# A nanobody interface with a helix-turn-helix protein from Lactococcus lactis

The starting design is a nanobody (VHH) that uses all three CDRs and part of its framework to engage a helix-turn-helix domain-containing protein from Lactococcus lactis.

Target sequence: MEYQPNDFLTTDEIAKYYGISKPTVYNRKNDMRLISRFQPAIKFGGRRIRFKELEEFFAYFGTPECRNELNRIKALNRSKK

Starting design: QVQLVESGGGLVQAGGSLRLSCAASGFTLNNYVQHWYRQAPGKEREWVAAISRSLSYTHYADSVKGRFTISRDNAKNTVYLQMNSLKPEDTAVYYCNVKGPGYRLGGGSYWGQGTQVTVSS

Numbering is sequential along each chain and follows no antibody scheme. In CDR2, Arg53 hydrogen-bonds to target Tyr17, Ser54 to target Glu55, and His59 to the backbone of target Glu56. Leu55 lies against target Pro5, Phe51, Lys52 and Glu55, and Tyr57 against target Lys52 and Glu56. CDR1 Val33 meets target Ala59, while framework Trp47 covers target Thr63, Pro64 and Glu65. In CDR3, Pro101 rests on target Tyr18, and Arg104 touches target Phe61 close to the like-charged target Arg28.

All structures and outcomes here come from computation, not measurement. Each variant is built on and compared with the template, the best design up to that point.

## CDR2 and its neighbors around target Glu55

The first variant pairs S52N with R53K in CDR2, and predicted binding is much weaker. In the template, Ser52 only grazes target Glu55 and Ala59, while Arg53 bonds to target Tyr17. The variant cannot be placed reliably, so its contacts offer no explanation.

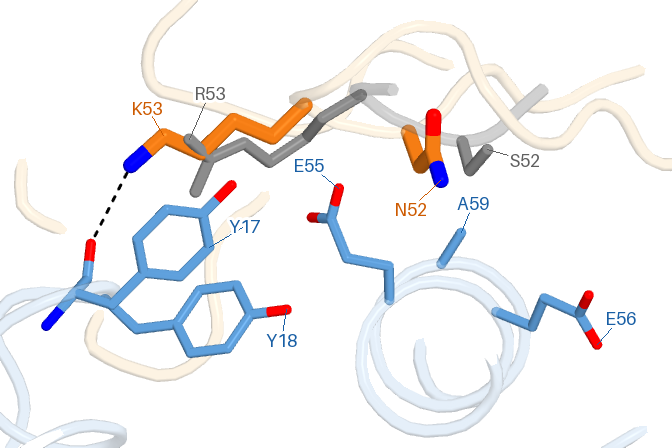
R53K and S52N near target Tyr17, Tyr18 and Glu55, with old side chains in gray, new ones in orange and target residues in blue. Only one of the repeated predictions is pictured each time, with dashes for its possible hydrogen bonds; a bond that most other predictions lack is treated as absent in the text.

V33W and H35L in CDR1, with H59Y in CDR2 and G102M in CDR3, are computed to be strongly unfavorable. Again no dependable pose emerges. Val33, His35 and His59 all face target Ala59, so larger rings at 33 and 59 might crowd that surface, but no single mutation can be blamed.

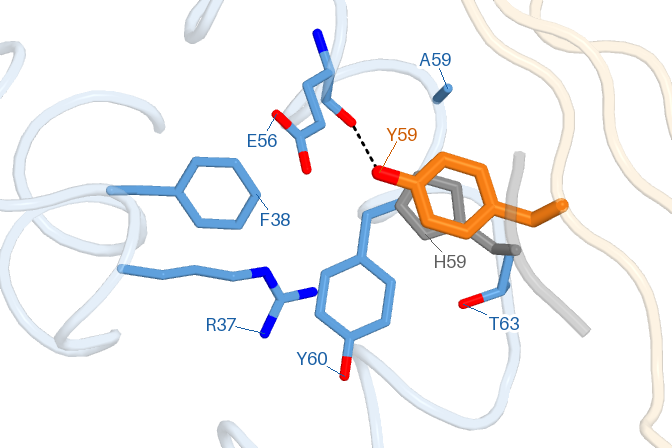
H59Y beside target Glu56, Ala59 and Tyr60.

With S54K in CDR2 and L105P in CDR3, predicted affinity is higher. Lys54 keeps the backbone hydrogen bond to target Glu55 and replaces serine's other hydrogen bond with packing, bringing a positive charge near the acid. Pro105 settles against target Phe61 and Arg67, where leucine had no lasting contact, and binder Pro101 gains a backbone hydrogen bond to target Arg28. Either mutation could be responsible, and both enter the template.

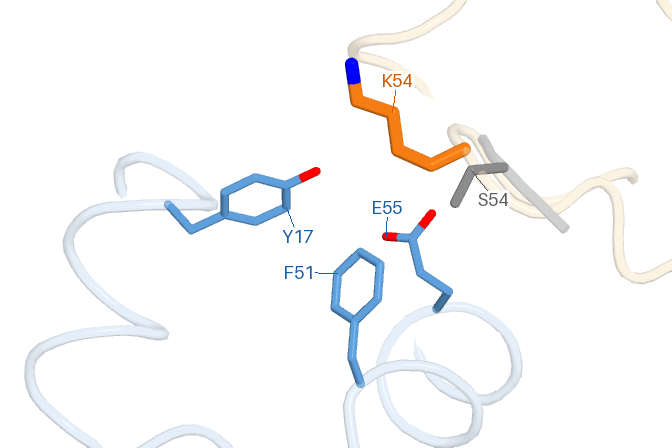
S54K beside target Tyr17, Phe51 and Glu55.

The combination of I51M, R53D and K54R in CDR2 with Y103F in CDR3 is expected to reduce affinity sharply. Arg53 had a salt bridge to target Glu55 and packed against target Tyr18; Asp53 loses both and may repel the glutamate. Arg54 reaches target Tyr17 and Phe51, and Met51 stays peripheral. Phe103 loses contact with target Gly62, and binder Pro105 with target Phe61 and Arg67.

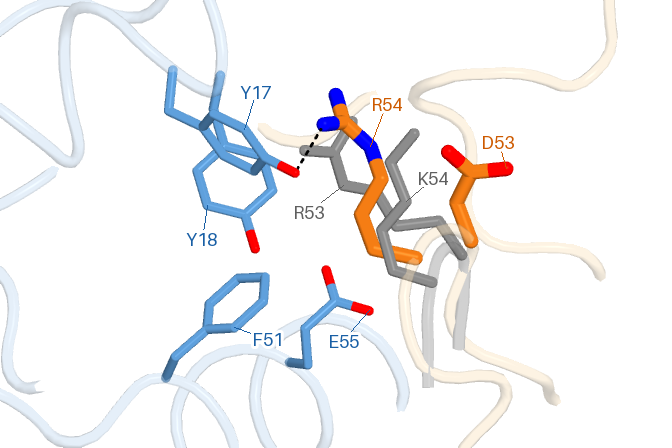
K54R and R53D among target Tyr17, Tyr18, Phe51 and Glu55.

S52K in CDR2 together with R104E in CDR3 is predicted to be very harmful. Both original residues touch the target only lightly, and the variant has no reliable pose. Lysine may be too long for the space beside target Glu55 and Ala59, though the charge reversal at 104 could also matter.

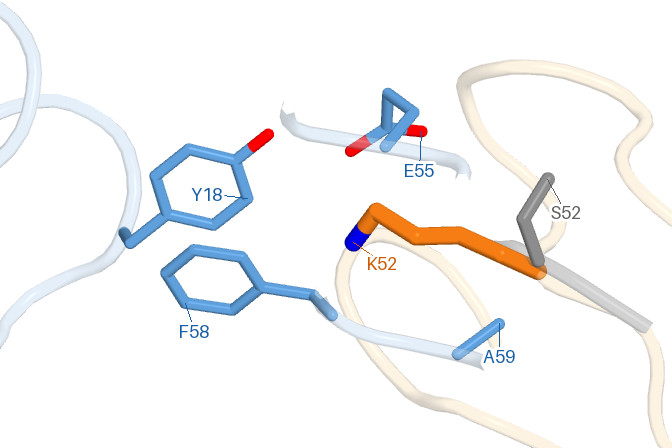
S52K near target Tyr18, Glu55, Phe58 and Ala59, with the variant laid onto the earlier design's pose.

K54R alone is computed to be favorable and joins the template. Like lysine, arginine lies against target Glu55 and keeps the backbone hydrogen bond, so the contacts do not explain the gain. Its broad guanidinium group may better suit an acid flanked by aromatic rings. The result suggests that the earlier loss with K54R came from its companion mutations.

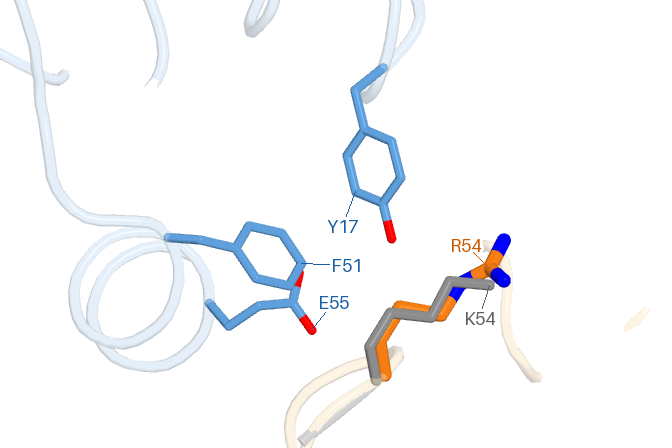
K54R beside target Tyr17, Phe51 and Glu55.

## CDR3 and the surface around target Tyr18 and Arg28

Predicted affinity is far lower when R53I in CDR2 accompanies P101Y in CDR3. Ile53 gives up arginine's salt bridge to target Glu55, its hydrogen bond to the backbone of target Tyr17 and its packing on target Tyr18. Tyr101 merely reproduces proline's contacts with target Tyr18, Phe58 and Arg28. The lost interactions at 53 are a plausible cause, as is the added bulk at 101.

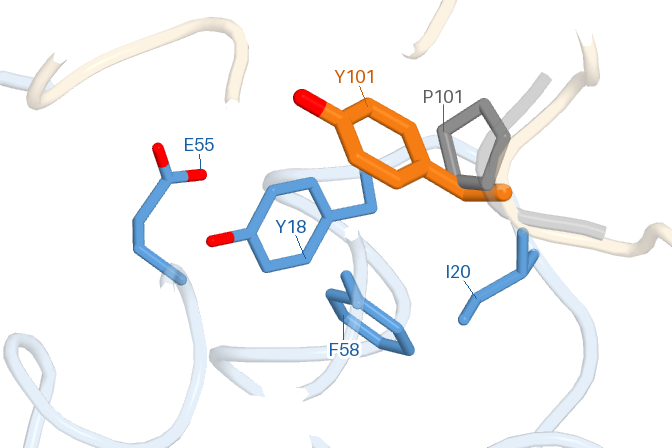
P101Y among target Tyr18, Ile20, Glu55 and Phe58.

Y103L, a single CDR3 mutation, is predicted to be harmful. Tyr103 lies on target Gly62 and forms a backbone hydrogen bond to target Arg28, whereas leucine only skims target Phe61 and Gly62. Binder Pro101 also loses its bond to target Arg28. A flat ring resting on the glycine probably helps hold the loop in position.

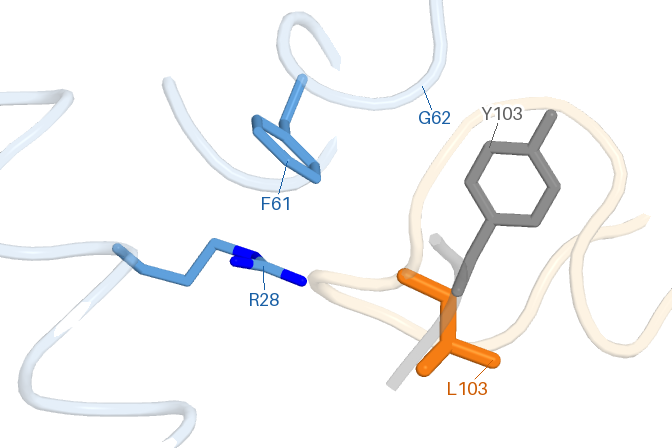
Y103L near target Arg28, Phe61 and Gly62.

For G102I, also in CDR3, predicted binding is much weaker. Glycine itself hardly contacts target Ile20 and Arg28, and isoleucine only brushes target Tyr18. However, the flanking Pro101 and Tyr103 both lose their backbone hydrogen bonds to target Arg28. Glycine likely permits a turn or close approach that a branched side chain prevents.

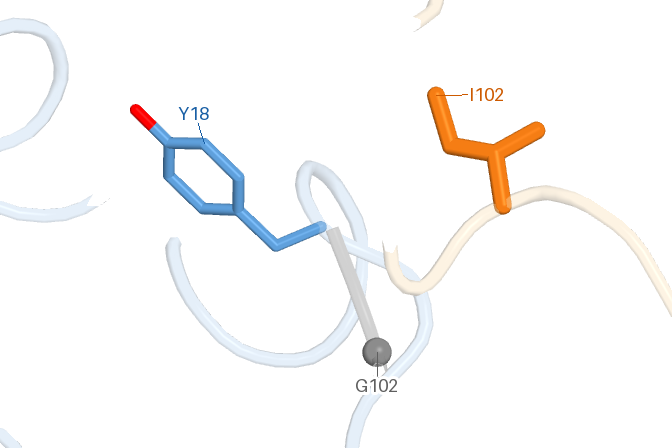
G102I near target Tyr18, with the old binder laid onto the new pose.

## The aromatic surface shared by the three CDRs

V33F in CDR1, R53N and L55F in CDR2, and P101A in CDR3 are together expected to enhance affinity. Valine reached only target Ala59, whereas Phe33 also spans target Tyr18, Glu55 and Phe58, plausibly filling a partly aromatic hollow. Asn53 trades arginine's contacts for a backbone hydrogen bond to target Glu55, so the salt bridge is dispensable here. Phe55 and Ala101 retain their predecessors' packing partners, and binder Arg54 gains a hydrogen bond to target Tyr17. All four mutations are carried forward, with their separate contributions unresolved.

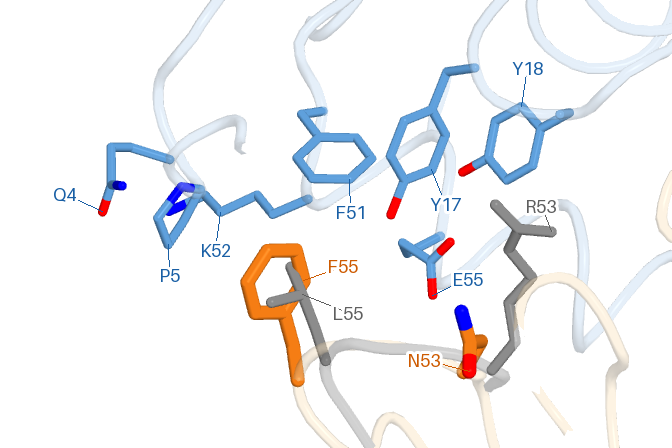
L55F and R53N near target Pro5, Tyr17, Phe51, Lys52 and Glu55.

On this template, Y103L is computed to be unfavorable. The tyrosine's contacts with target Arg28 and Gly62 again disappear, and binder Pro105 leaves target Phe61 and Arg67. The backbone bond to target Arg28 shifts from Ala101 to Gly102, and binder Arg104 approaches that same positive residue. The ring appears to organize much of CDR3.

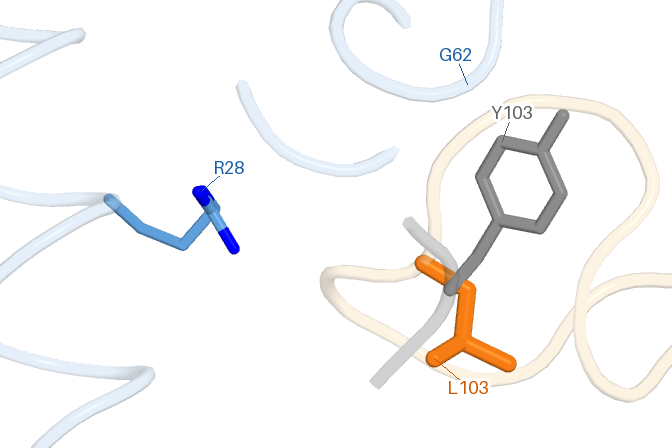
Y103L beside target Arg28 and Gly62.

Reverting CDR1 with F33V while adding G100K in CDR3 lowers predicted affinity. Val33 keeps only target Ala59 from phenylalanine's broad footprint. Lys100 bonds to the backbone of target Gly19, where glycine made no stable contact, but binder Ala101 and Tyr103 lose their bonds to target Arg28, which passes to Gly102. Both reduced packing and a rearranged loop may contribute.

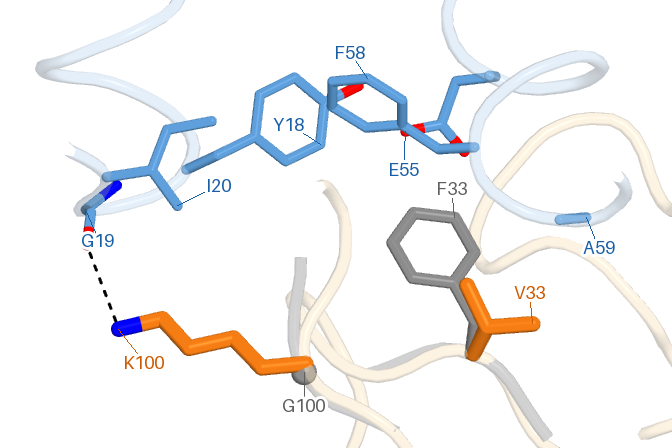
F33V and G100K near target Tyr18, Gly19, Glu55, Phe58 and Ala59.

A variant carrying F33Y in CDR1, I51T and Y57V in CDR2, and K99P in CDR3 is predicted to be severely harmful. Its placement is too uncertain to assign contacts. In principle, Tyr33 adds a hydroxyl to a packed site, Val57 shortens the reach toward target Lys52 and Glu56, and Pro99 constrains the loop where lysine met target Gly62.

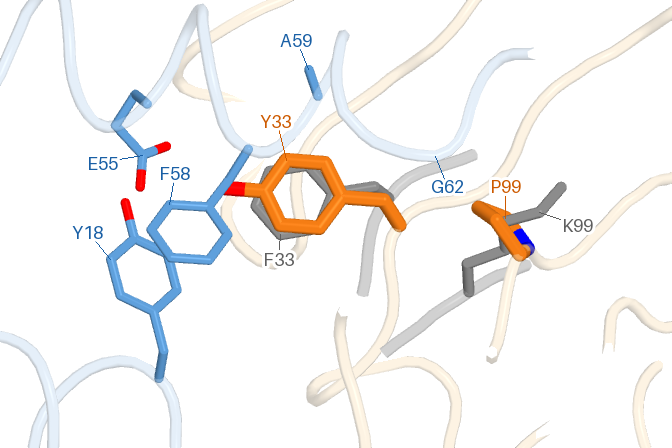
F33Y and K99P near target Tyr18, Phe58, Ala59 and Gly62.

## The CDR2 edge at target Phe51 to Glu56

R54Y, F55K and H59I in CDR2, combined with G102M in CDR3, make predicted binding far weaker. Tyr54 still packs but lacks arginine's charge and its hydrogen bond to target Tyr17. Lys55 retains only target Pro5, losing target Phe51, Lys52 and Glu55. Ile59 cannot replace histidine's hydrogen bond to the backbone of target Glu56. Met102 adds little contact and removes a glycine already shown to be sensitive.

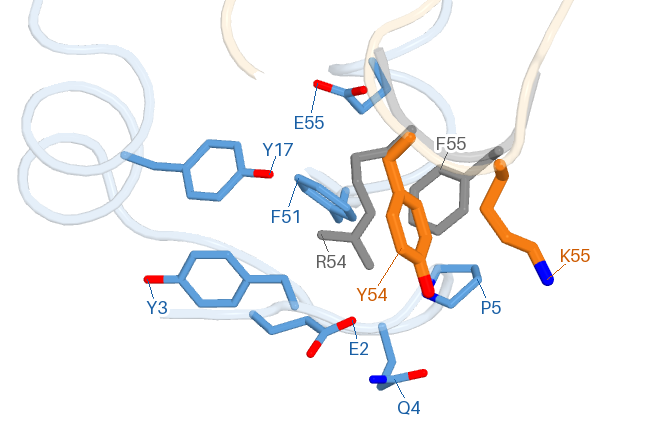
R54Y and F55K near target Pro5, Tyr17, Phe51 and Glu55.

Y57F in CDR2 with G100K in CDR3 is expected to reduce affinity. Phe57 preserves tyrosine's contacts with target Lys52 and Glu56 and adds target Glu55. Lys100 only grazes target Tyr18 and Gly19, while binder Ala101 and Tyr103 lose their bonds to target Arg28. That loss occurs in both G100K variants, suggesting that lysine disturbs CDR3.

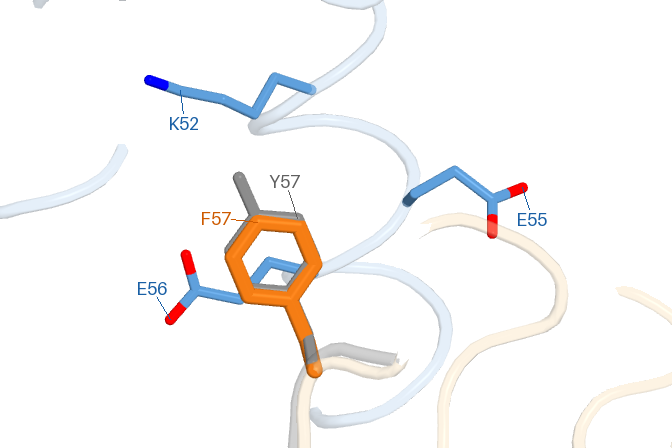
Y57F beside target Lys52, Glu55 and Glu56.

Predicted affinity is much lower for F33V in CDR1 plus R54I, F55L and Y57F in CDR2. Val33 again contacts only target Ala59. Ile54 loses the charge and the bond to target Tyr17, and binder Asn53 loses its backbone bond to target Glu55. Leu55 gains such a bond but releases target Lys52, while Phe57 packs much as tyrosine did. These losses probably accumulate.

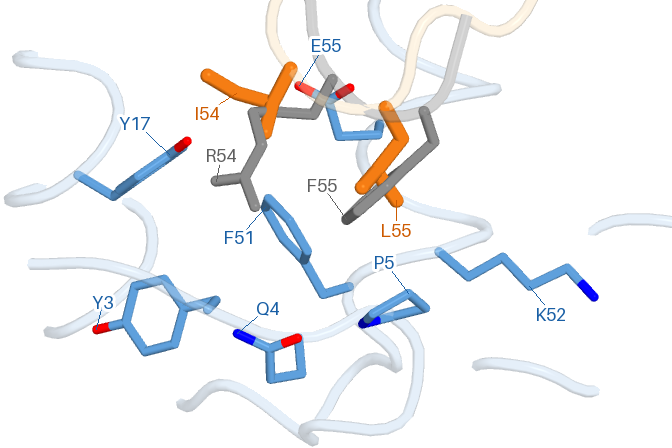
F55L and R54I near target Pro5, Tyr17, Phe51, Lys52 and Glu55.

Y57F in CDR2 paired with Y103L in CDR3 is computed to be unfavorable. Phe57 again keeps its packing, while Leu103 loses the hold on target Arg28 and Gly62, and binder Pro105 leaves target Phe61 and Arg67. The outcome resembles that of Y103L alone, so removing the Tyr57 hydroxyl offers no evident rescue.

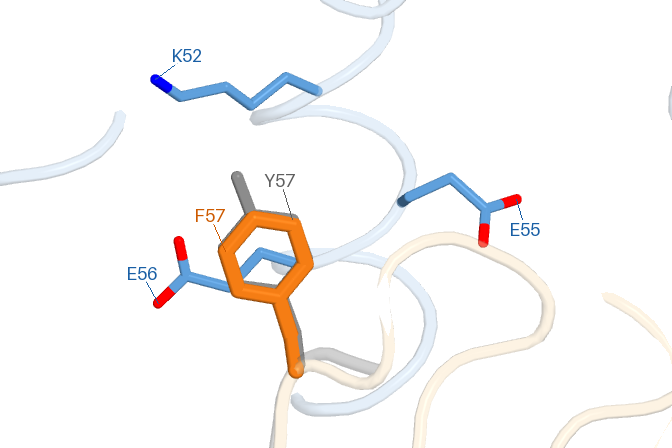
Y57F against target Lys52, Glu55 and Glu56.

## The complete interface

The best design overall carries V33F, R53N, S54R, L55F, P101A and L105P. Its predicted binding is much stronger than that of the starting design, and its interface is modelled with confidence.

Final design: QVQLVESGGGLVQAGGSLRLSCAASGFTLNNYFQHWYRQAPGKEREWVAAISNRFSYTHYADSVKGRFTISRDNAKNTVYLQMNSLKPEDTAVYYCNVKGAGYRPGGGSYWGQGTQVTVSS

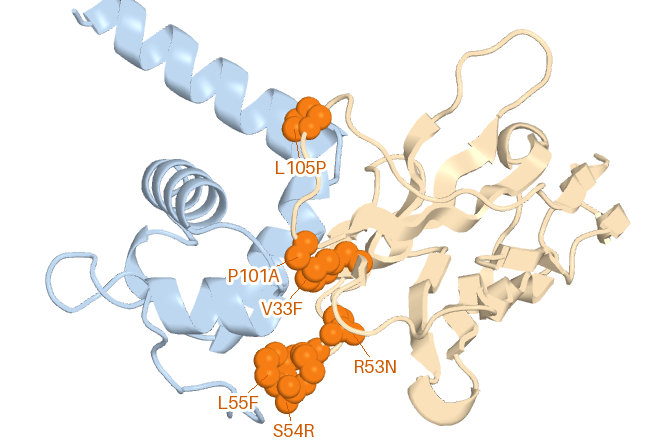
The whole final complex, with the target in pale blue, the binder in pale orange and side chains that differ from the start as orange spheres.

Along the helical surface around target Glu55, the predictions favor aromatic packing supported by hydrogen bonds. Binder Phe33 spans target Tyr18, Phe58 and Ala59, Phe55 covers target Pro5 and Phe51, and Tyr57 lies on target Lys52 and Glu56. Arginine is preferred over lysine at 54, between target Tyr17 and Glu55. Small Ser52, polar Asn53 and hydrogen-bonding His59 complete this face, with Trp47 covering target Thr63 to Glu65.

In CDR3, the predictions favor a loop that presents its backbone to target Arg28: compact alanine or proline at 101, glycine at 102 and tyrosine at 103 against target Gly62, followed by Pro105 on target Phe61 and Arg67. The clearest things to avoid are a bulky residue at 102 and leucine at 103. Larger residues at 52, acidic or aliphatic ones at 53, uncharged replacements for Arg54, and lysine at 55 or 100 also appear unfavorable, although that evidence comes only from combined mutations.